The patch that this binder covers on its target, a DUF1904 domain-containing protein from Entomoplasmatales, is made of two helical stretches and a bit of loop. Each stretch offers a leucine, and around these lie lysines, acidic side chains, asparagines and a histidine. The binder is a 79-residue minibinder that meets this surface with its third and fourth helices. All structures and outcomes here are computed, so experiments might tell a different story.

Target sequence: MPIIKFSGVTQQRVEEYAKKIDEIAELIVAKSENIMFIYEGSKIYPIKDGQSSIYISVEWMSRVDKEQLLTNHLVNFFKNDSDKVGVFFTDMNNKWYMNGNKIG

Starting design: SSLFERAERAAERARRSGTEADFEAFERVYDRYVNETFSGANRDDAKIFLQALQQAAGNVDDKRRLVRGAMRLVRRLSQ

A model of the two together, with the target as the first chain:
Amino acid sequence: MPIIKFSGVTQQRVEEYAKKIDEIAELIVAKSENIMFIYEGSKIYPIKDGQSSIYISVEWMSRVDKEQLLTNHLVNFFKNDSDKVGVFFTDMNNKWYMNGNKIG
Amino acid sequence: SSLFERAERAAERARRSGTEADFEAFERVYDRYVNETFSGANRDDAKIFLQALQQAAGNVDDKRRLVRGAMRLVRRLSQ
């Protein structure tokens, strides 16, 4: 159940990052089939010198010890797209439902 | 034999035995292989797996997954 949402970055770059899904799953101890990558297609203001921030929101069943690892992996990829790459974590807190069934 | 081949053998041994000693042996060979082979973002990504292994000490199932993930990554980066 990790949901990783990307704002302020191109769809192409999100698709490129998502190709790393198997190594990301191993890094955070998840199944690749349970990770969602969402391209949001939004603009982030302010824009300075033609560059906006990148905002990445992670909703998951919390893995506090994995937060810095995933942050580092995301920043290593997206630092070439922006000088400001923000990552924010939200705990799903056992409120994730799929097709009417609670799955975490 | 090459550092990569030594890392592969150490990875297999660690996954089979599950002992901390064998995980630590893998980590040492992996660290040397990564430092000698990669640079920039590729090295940084590979080093994240080393950090994850060190943080997962005492969790054999997690360390087995991380060893597999580390070797999958460096195998891909070598292509």

At the start, the binder's Ile48, Phe49 and Leu66 gather around target Leu27, while its Gln51, Ala52 and Gln55 lie against target Leu69. Binder Asp44 and Asp45 pair with target lysines, and three arginines on helix 4 pair with target Glu23 and Glu26.

Against the target, the I48W variant is predicted to perform far worse than the starting design. Ile48, on helix 3, nestles against target Leu27, Asn72 and His73, whereas the tryptophan variant cannot be placed reliably. A large, flat indole is probably too much for the space that isoleucine fills.

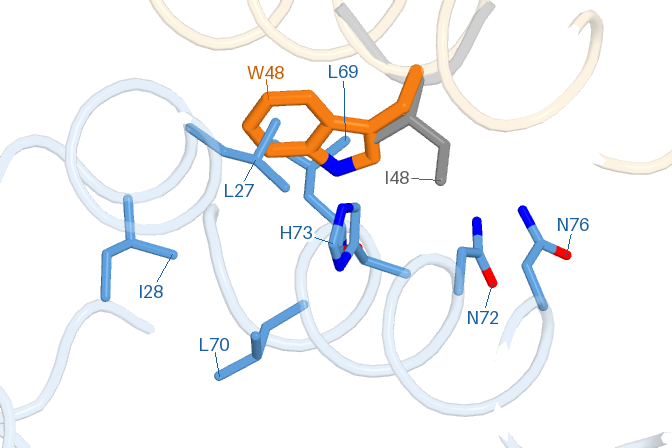
I48W overlaid on the earlier pose, with the old side chain gray, the new one orange, and target residues including Leu27, Asn72 and His73 blue. Only one of the repeated predictions is pictured each time, with dashes for its possible hydrogen bonds; the text counts only contacts that most of the models share.

A52F+D62P is predicted to reduce affinity sharply compared with the starting design. Binder Ala52 rests on target Leu69, and Asp62 on helix 4 only grazes target Val29 and Lys66. No dependable complex emerges once both change. The ring could crowd the interface, or the proline could disturb its helix.

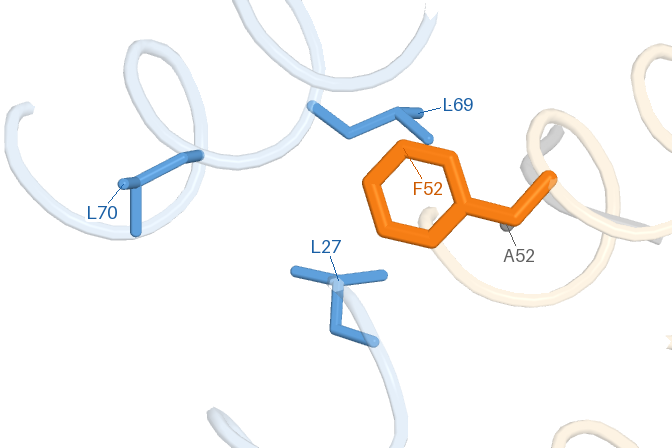
A52F overlaid on the earlier pose, with target Leu27, Leu69 and Leu70.

For A52V+R68V, predicted affinity is compromised. The pair puts a branched side chain beside target Leu69 and removes the salt bridge from binder Arg68 to target Glu26, leaving the binding mode uncertain. Either substitution could be responsible.

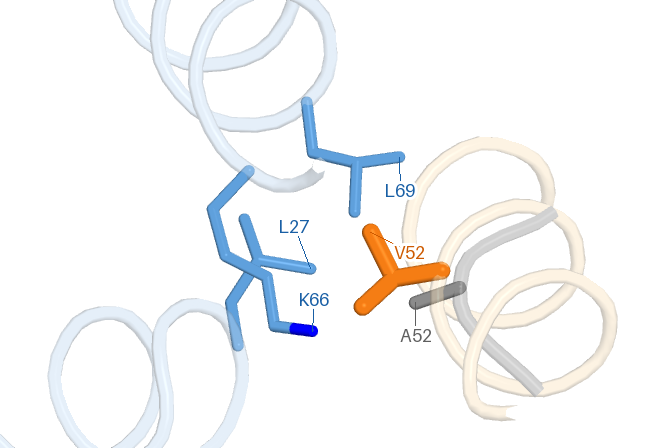
A52V overlaid on the earlier pose, with target Leu27, Lys66 and Leu69.

The A52P variant performs far worse in the predictions than the starting design. Alanine's contact with target Leu69 gives way to a complex with no trustworthy geometry. Proline is fairly small, but it lacks the backbone hydrogen that helical hydrogen bonding needs, so it may distort helix 3.

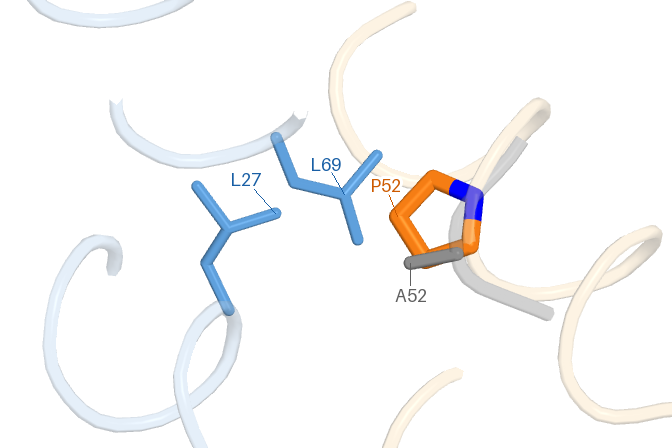
A52P with target Leu27 and Leu69.

F49K+R65F is expected to reduce affinity greatly. Binder Phe49 lies across target Glu23, Glu26 and Leu27, while binder Arg65 leans on target Val29 and hydrogen-bonds to the backbone of Ala30. The variant finds no convincing placement. Lysine might suit the glutamates but would likely cover the leucine poorly, and a phenylalanine side chain cannot supply arginine's hydrogen bond.

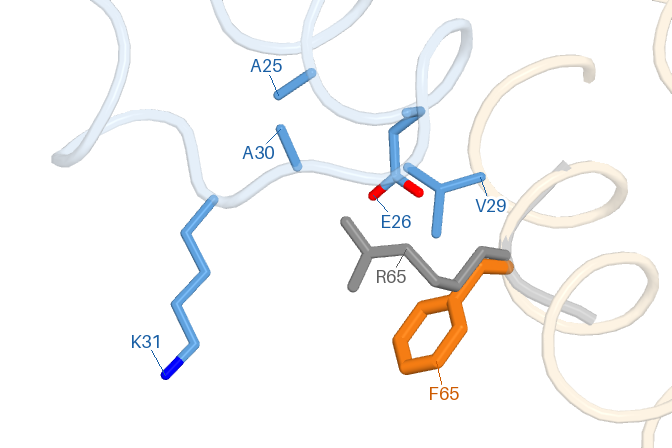
R65F overlaid on the earlier pose, with target Glu26, Val29 and Ala30.

With A52V alone, modelled affinity is compromised. The binder's position becomes uncertain even with Arg68 intact, so valine is enough to do harm. The fit against target Leu69 may be too close for two extra methyl groups, and valine also favors helices less than alanine does.

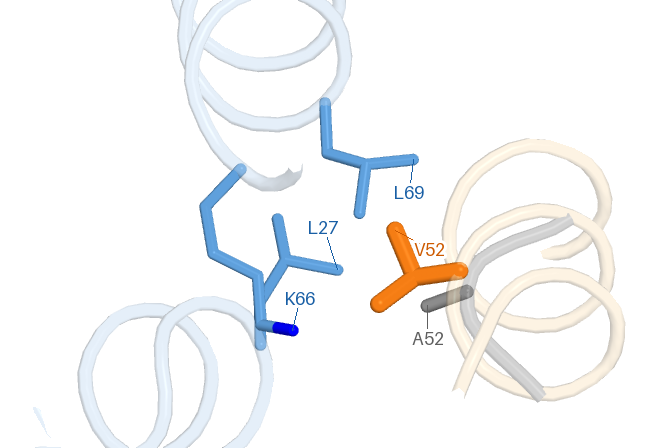
The single substitution A52V overlaid on the earlier pose, with target Leu27, Lys66 and Leu69.

The L66R+R68T variant is computed to perform far worse than the starting design. Helix 4 gives up both the leucine that meets target Leu27 and an arginine paired with target Glu26, and no reliable arrangement results. Putting a charge against leucine is plausibly costly, though its effect cannot be separated from the lost salt bridge.

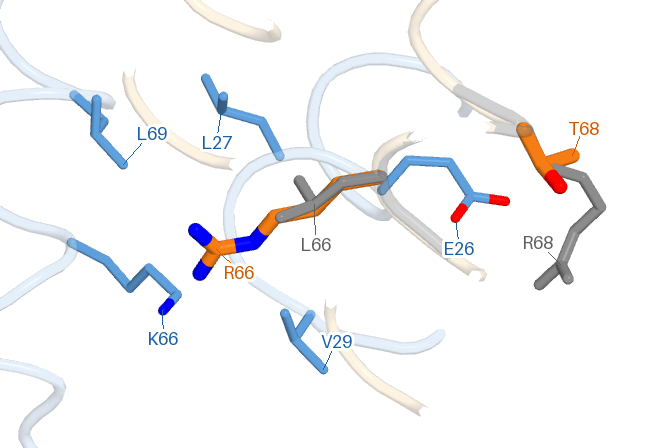
L66R+R68T overlaid on the earlier pose, with target Glu26, Leu27 and Leu69.

D45E, compared with the starting design, is predicted to enhance affinity greatly. Asp45 on helix 3 forms a salt bridge with target Lys20 and a hydrogen bond with Asn76, while sitting near the like charge of Glu23. Glutamate keeps the bridge and the acidic neighbor, but now hydrogen-bonds to target His73 and packs against it. One extra methylene seems to provide the reach. This becomes the best design so far, and D45E is carried forward.

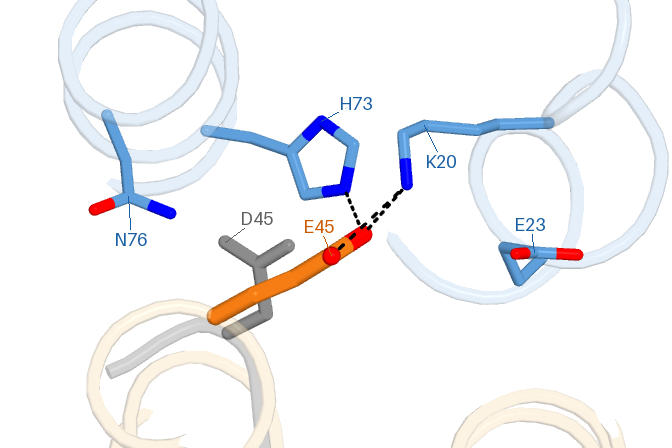
D45E with target Lys20, Glu23, His73 and Asn76.

For E45N+Q55E, predicted affinity is severely compromised relative to that new design. Asparagine is shorter than binder Glu45 and has no charge to offer target Lys20. Binder Gln55, which in the best design so far hydrogen-bonds to the backbone of target Asp65, becomes an acid near an acid. Both changes could contribute, but the new complex is too uncertain to tell.

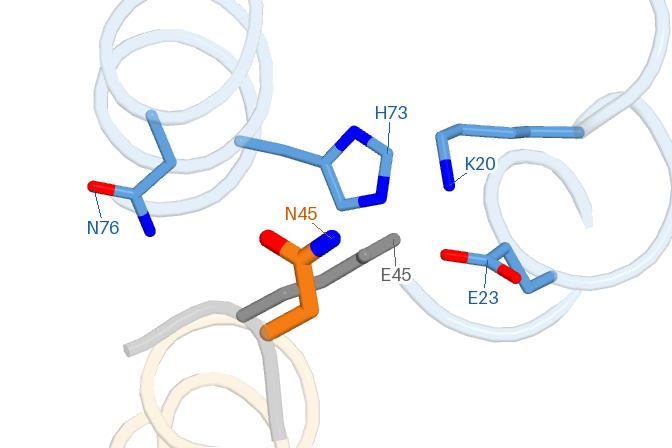
E45N with target Lys20, Glu23, His73 and Asn76.

The A52N+L73T variant is predicted to perform far worse than the best design so far. Binder Ala52 touches target Leu69, while Leu73 on helix 4 only brushes target Glu23. The variant has no well-defined placement. A polar amide may sit badly against the leucine, and threonine may weaken helix 4.

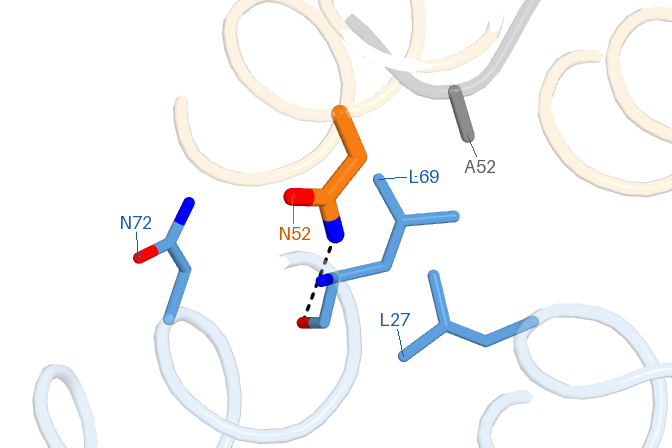
A52N with target Leu27, Leu69 and Asn72.

A41V+A52D is expected to cut affinity steeply. Ala41 on helix 3 hydrogen-bonds through its backbone to target Asn76, a bond that valine could in principle keep. Aspartate at binder position 52 would press a charge against target Leu69, which looks unfavorable, but with no credible structure neither substitution can be singled out.

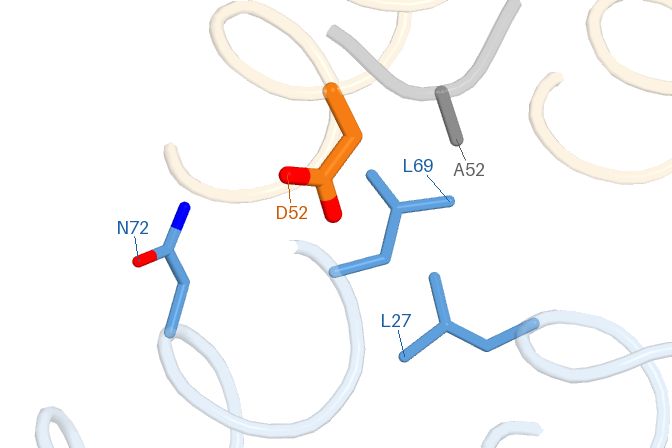
A52D with target Leu27, Leu69 and Asn72.

For D44N+R72Y, predicted affinity is improved. Binder Asp44 loses its salt bridge to target Lys79, and the asparagine only skims Asn76 and Lys79. On helix 4, Arg72 touches target Asp22 and pairs with Glu26, whereas tyrosine lies across Asp22, Glu23 and Glu26. Binder Arg76 also gains packing against target Glu23. Broader packing may outweigh the lost charge pairs, though neither substitution is tested alone. Both join D45E in the best design so far.

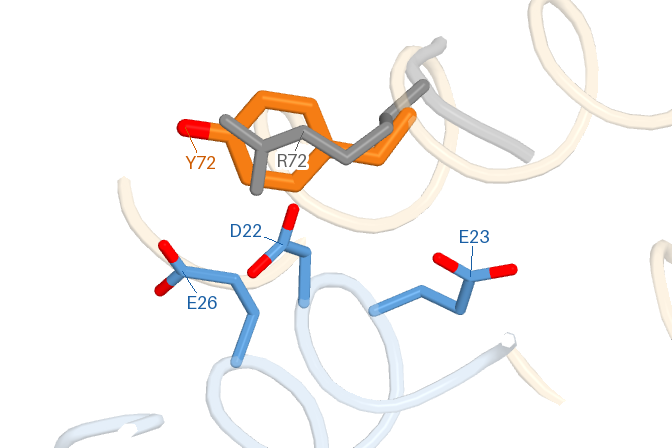
R72Y with target Asp22, Glu23 and Glu26.

The A41E+E45S variant is modelled as performing far worse than this updated design. Binder Glu41 keeps its backbone bond, takes over the salt bridge to target Lys20 and touches Phe77, while binder Ser45 hydrogen-bonds to target Asn76 in place of His73. Some contacts appear elsewhere, but binder Leu66 leaves target Leu27 and binder Tyr72 leaves target Glu23. Relocating the salt bridge apparently does not replace all that Glu45 provides.

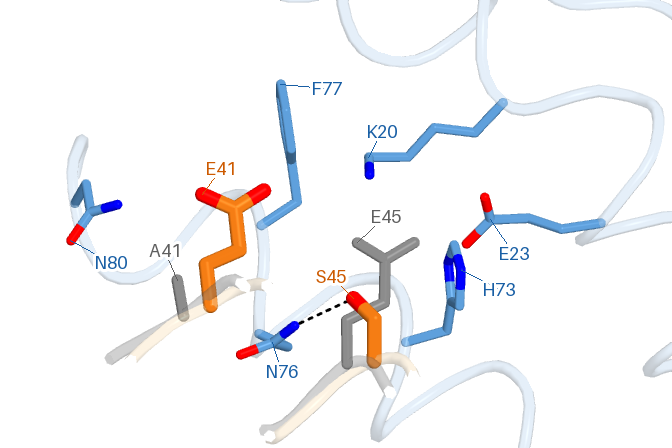
A41E+E45S with target Lys20, His73, Asn76 and Phe77.

F4R+D62E is predicted to reduce affinity by a wide margin. Position 4, on binder helix 1, makes no lasting target contact with either side chain. In the best design so far, binder Asp62 pairs with target Lys66 near the like charge of Asp65, but glutamate holds no stable contact. The binder shifts, losing Arg65's hydrogen bond to the backbone of target Ala25 and the packing of its Leu73 and Arg76 against target Glu23. The longer acid may fit poorly, or F4R may unsettle the binder's own fold.

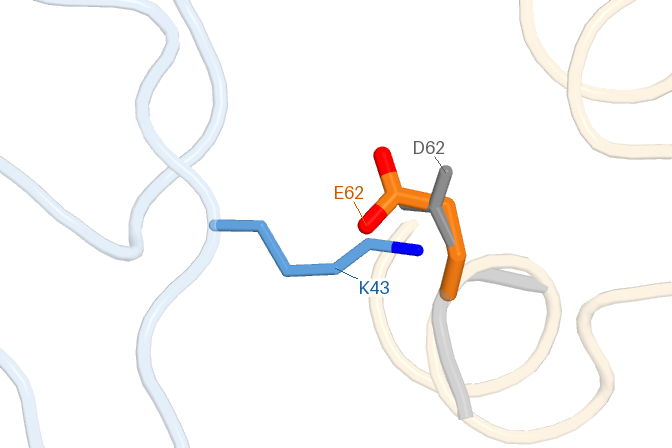
D62E with the old binder overlaid on the new pose, and target Lys43.

For E24R+Y72N, computed affinity is badly compromised. Binder position 24, on helix 2, has no consistent target contact before or after. Asn72 only just reaches target Glu23, where tyrosine covers Asp22, Glu23 and Glu26. Losing the ring is the more visible explanation, despite a new hydrogen bond from binder Asn44 to target Asn76, but the charge reversal could act indirectly.

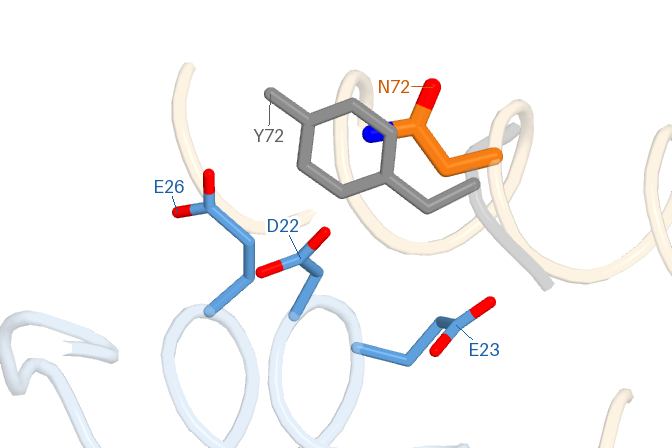
Y72N with target Asp22, Glu23 and Glu26.

The A41E+D62E variant is expected to perform far worse than the best design so far. It alters the binder residues that meet target Asn76 and Lys66, and its placement is unreliable. Lengthening the acid at position 62 may disrupt the Lys66 salt bridge, although Glu41 could share the blame.

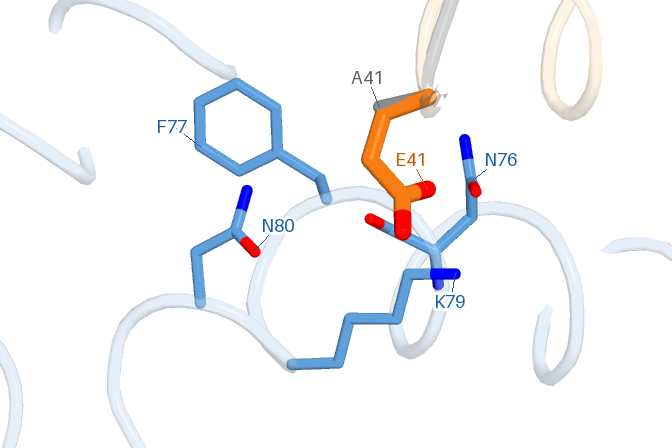
A41E overlaid on the earlier pose, with target Asn76, Phe77, Lys79 and Asn80.

D62E+Y72N is predicted to lower affinity drastically. Helix 4 loses both the aspartate paired with target Lys66 and the ring covering the target's acidic patch. No clear binding mode remains, perhaps because the helix is loosened at two places at once.

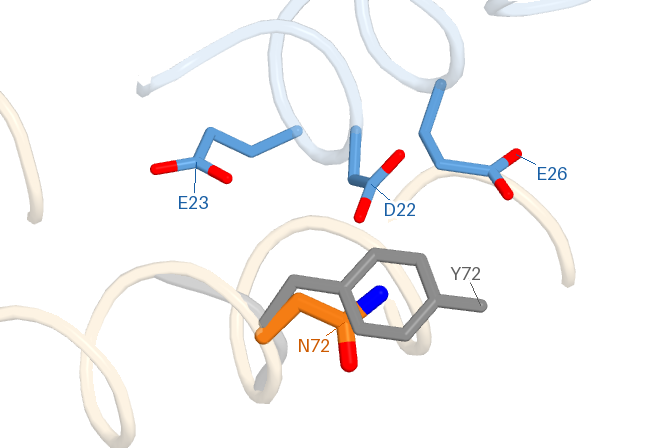
Y72N overlaid on the earlier pose, with target Asp22, Glu23 and Glu26.

For A41E+Y72N, predicted affinity is compromised. Binder Glu41 keeps the backbone bond to target Asn76, and binder Asn44 gains a hydrogen bond to the same residue. However, Asn72 makes only glancing contact with target Glu23, and binder Glu45 no longer packs against target Lys20. Lost packing is a likely cause, though the contacts do not explain why the drop is milder than with E24R+Y72N.

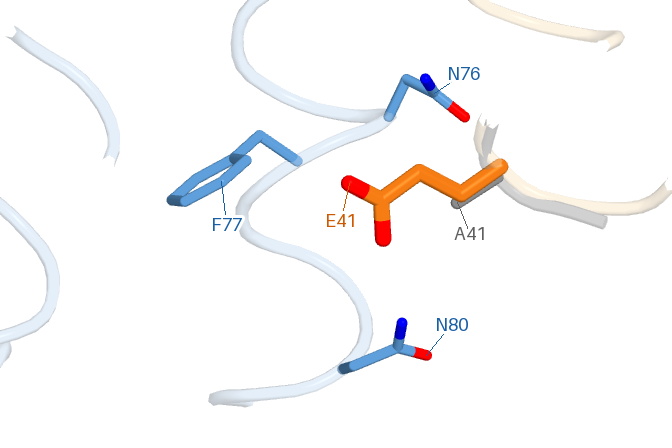
A41E with target Asn76, Phe77 and Asn80.

The best design overall is D44N+D45E+R72Y. It is predicted to bind far better than the starting design, and its interface is modelled with confidence.

Final design: SSLFERAERAAERARRSGTEADFEAFERVYDRYVNETFSGANRNEAKIFLQALQQAAGNVDDKRRLVRGAMYLVRRLSQ

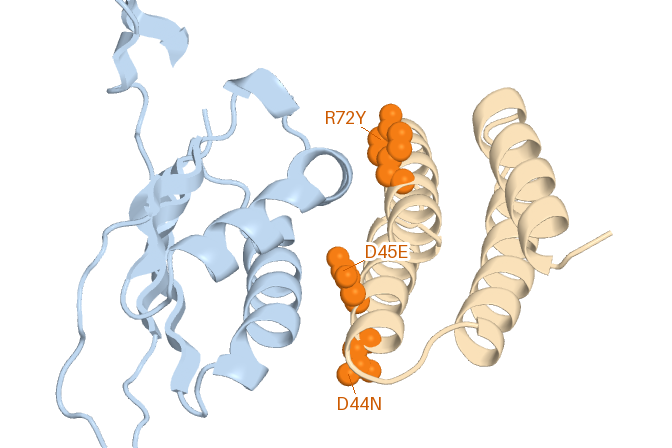
The whole final complex, with the target pale blue, the binder pale orange, and the side chains changed by D44N+D45E+R72Y as orange spheres.

For this target, the predictions favor a close-fitting hydrophobic center, with binder Ile48, Phe49 and Leu66 around target Leu27, and binder Gln51 and Ala52 against target Leu69. Position 52 appears to need a small, helix-friendly residue, since every variant that replaces its alanine fares worse. Tryptophan at 48 is disfavored, as are the variants that put a charge at 49 or 66, though those carry second substitutions.

Around that center, the clearest predicted preference is for glutamate at binder position 45, long enough to engage both target Lys20 and His73. Paired substitutions also point toward an aromatic ring at 72, lying over target Asp22, Glu23 and Glu26 and accompanied here by a neutral Asn44, and toward the short Asp62 beside target Lys66. The favored design keeps Arg65, Arg68 and Arg76 facing the target's glutamates. The predictions argue against short neutral residues at binder position 45 and, more tentatively, against a longer acid at 62 or a small amide at 72.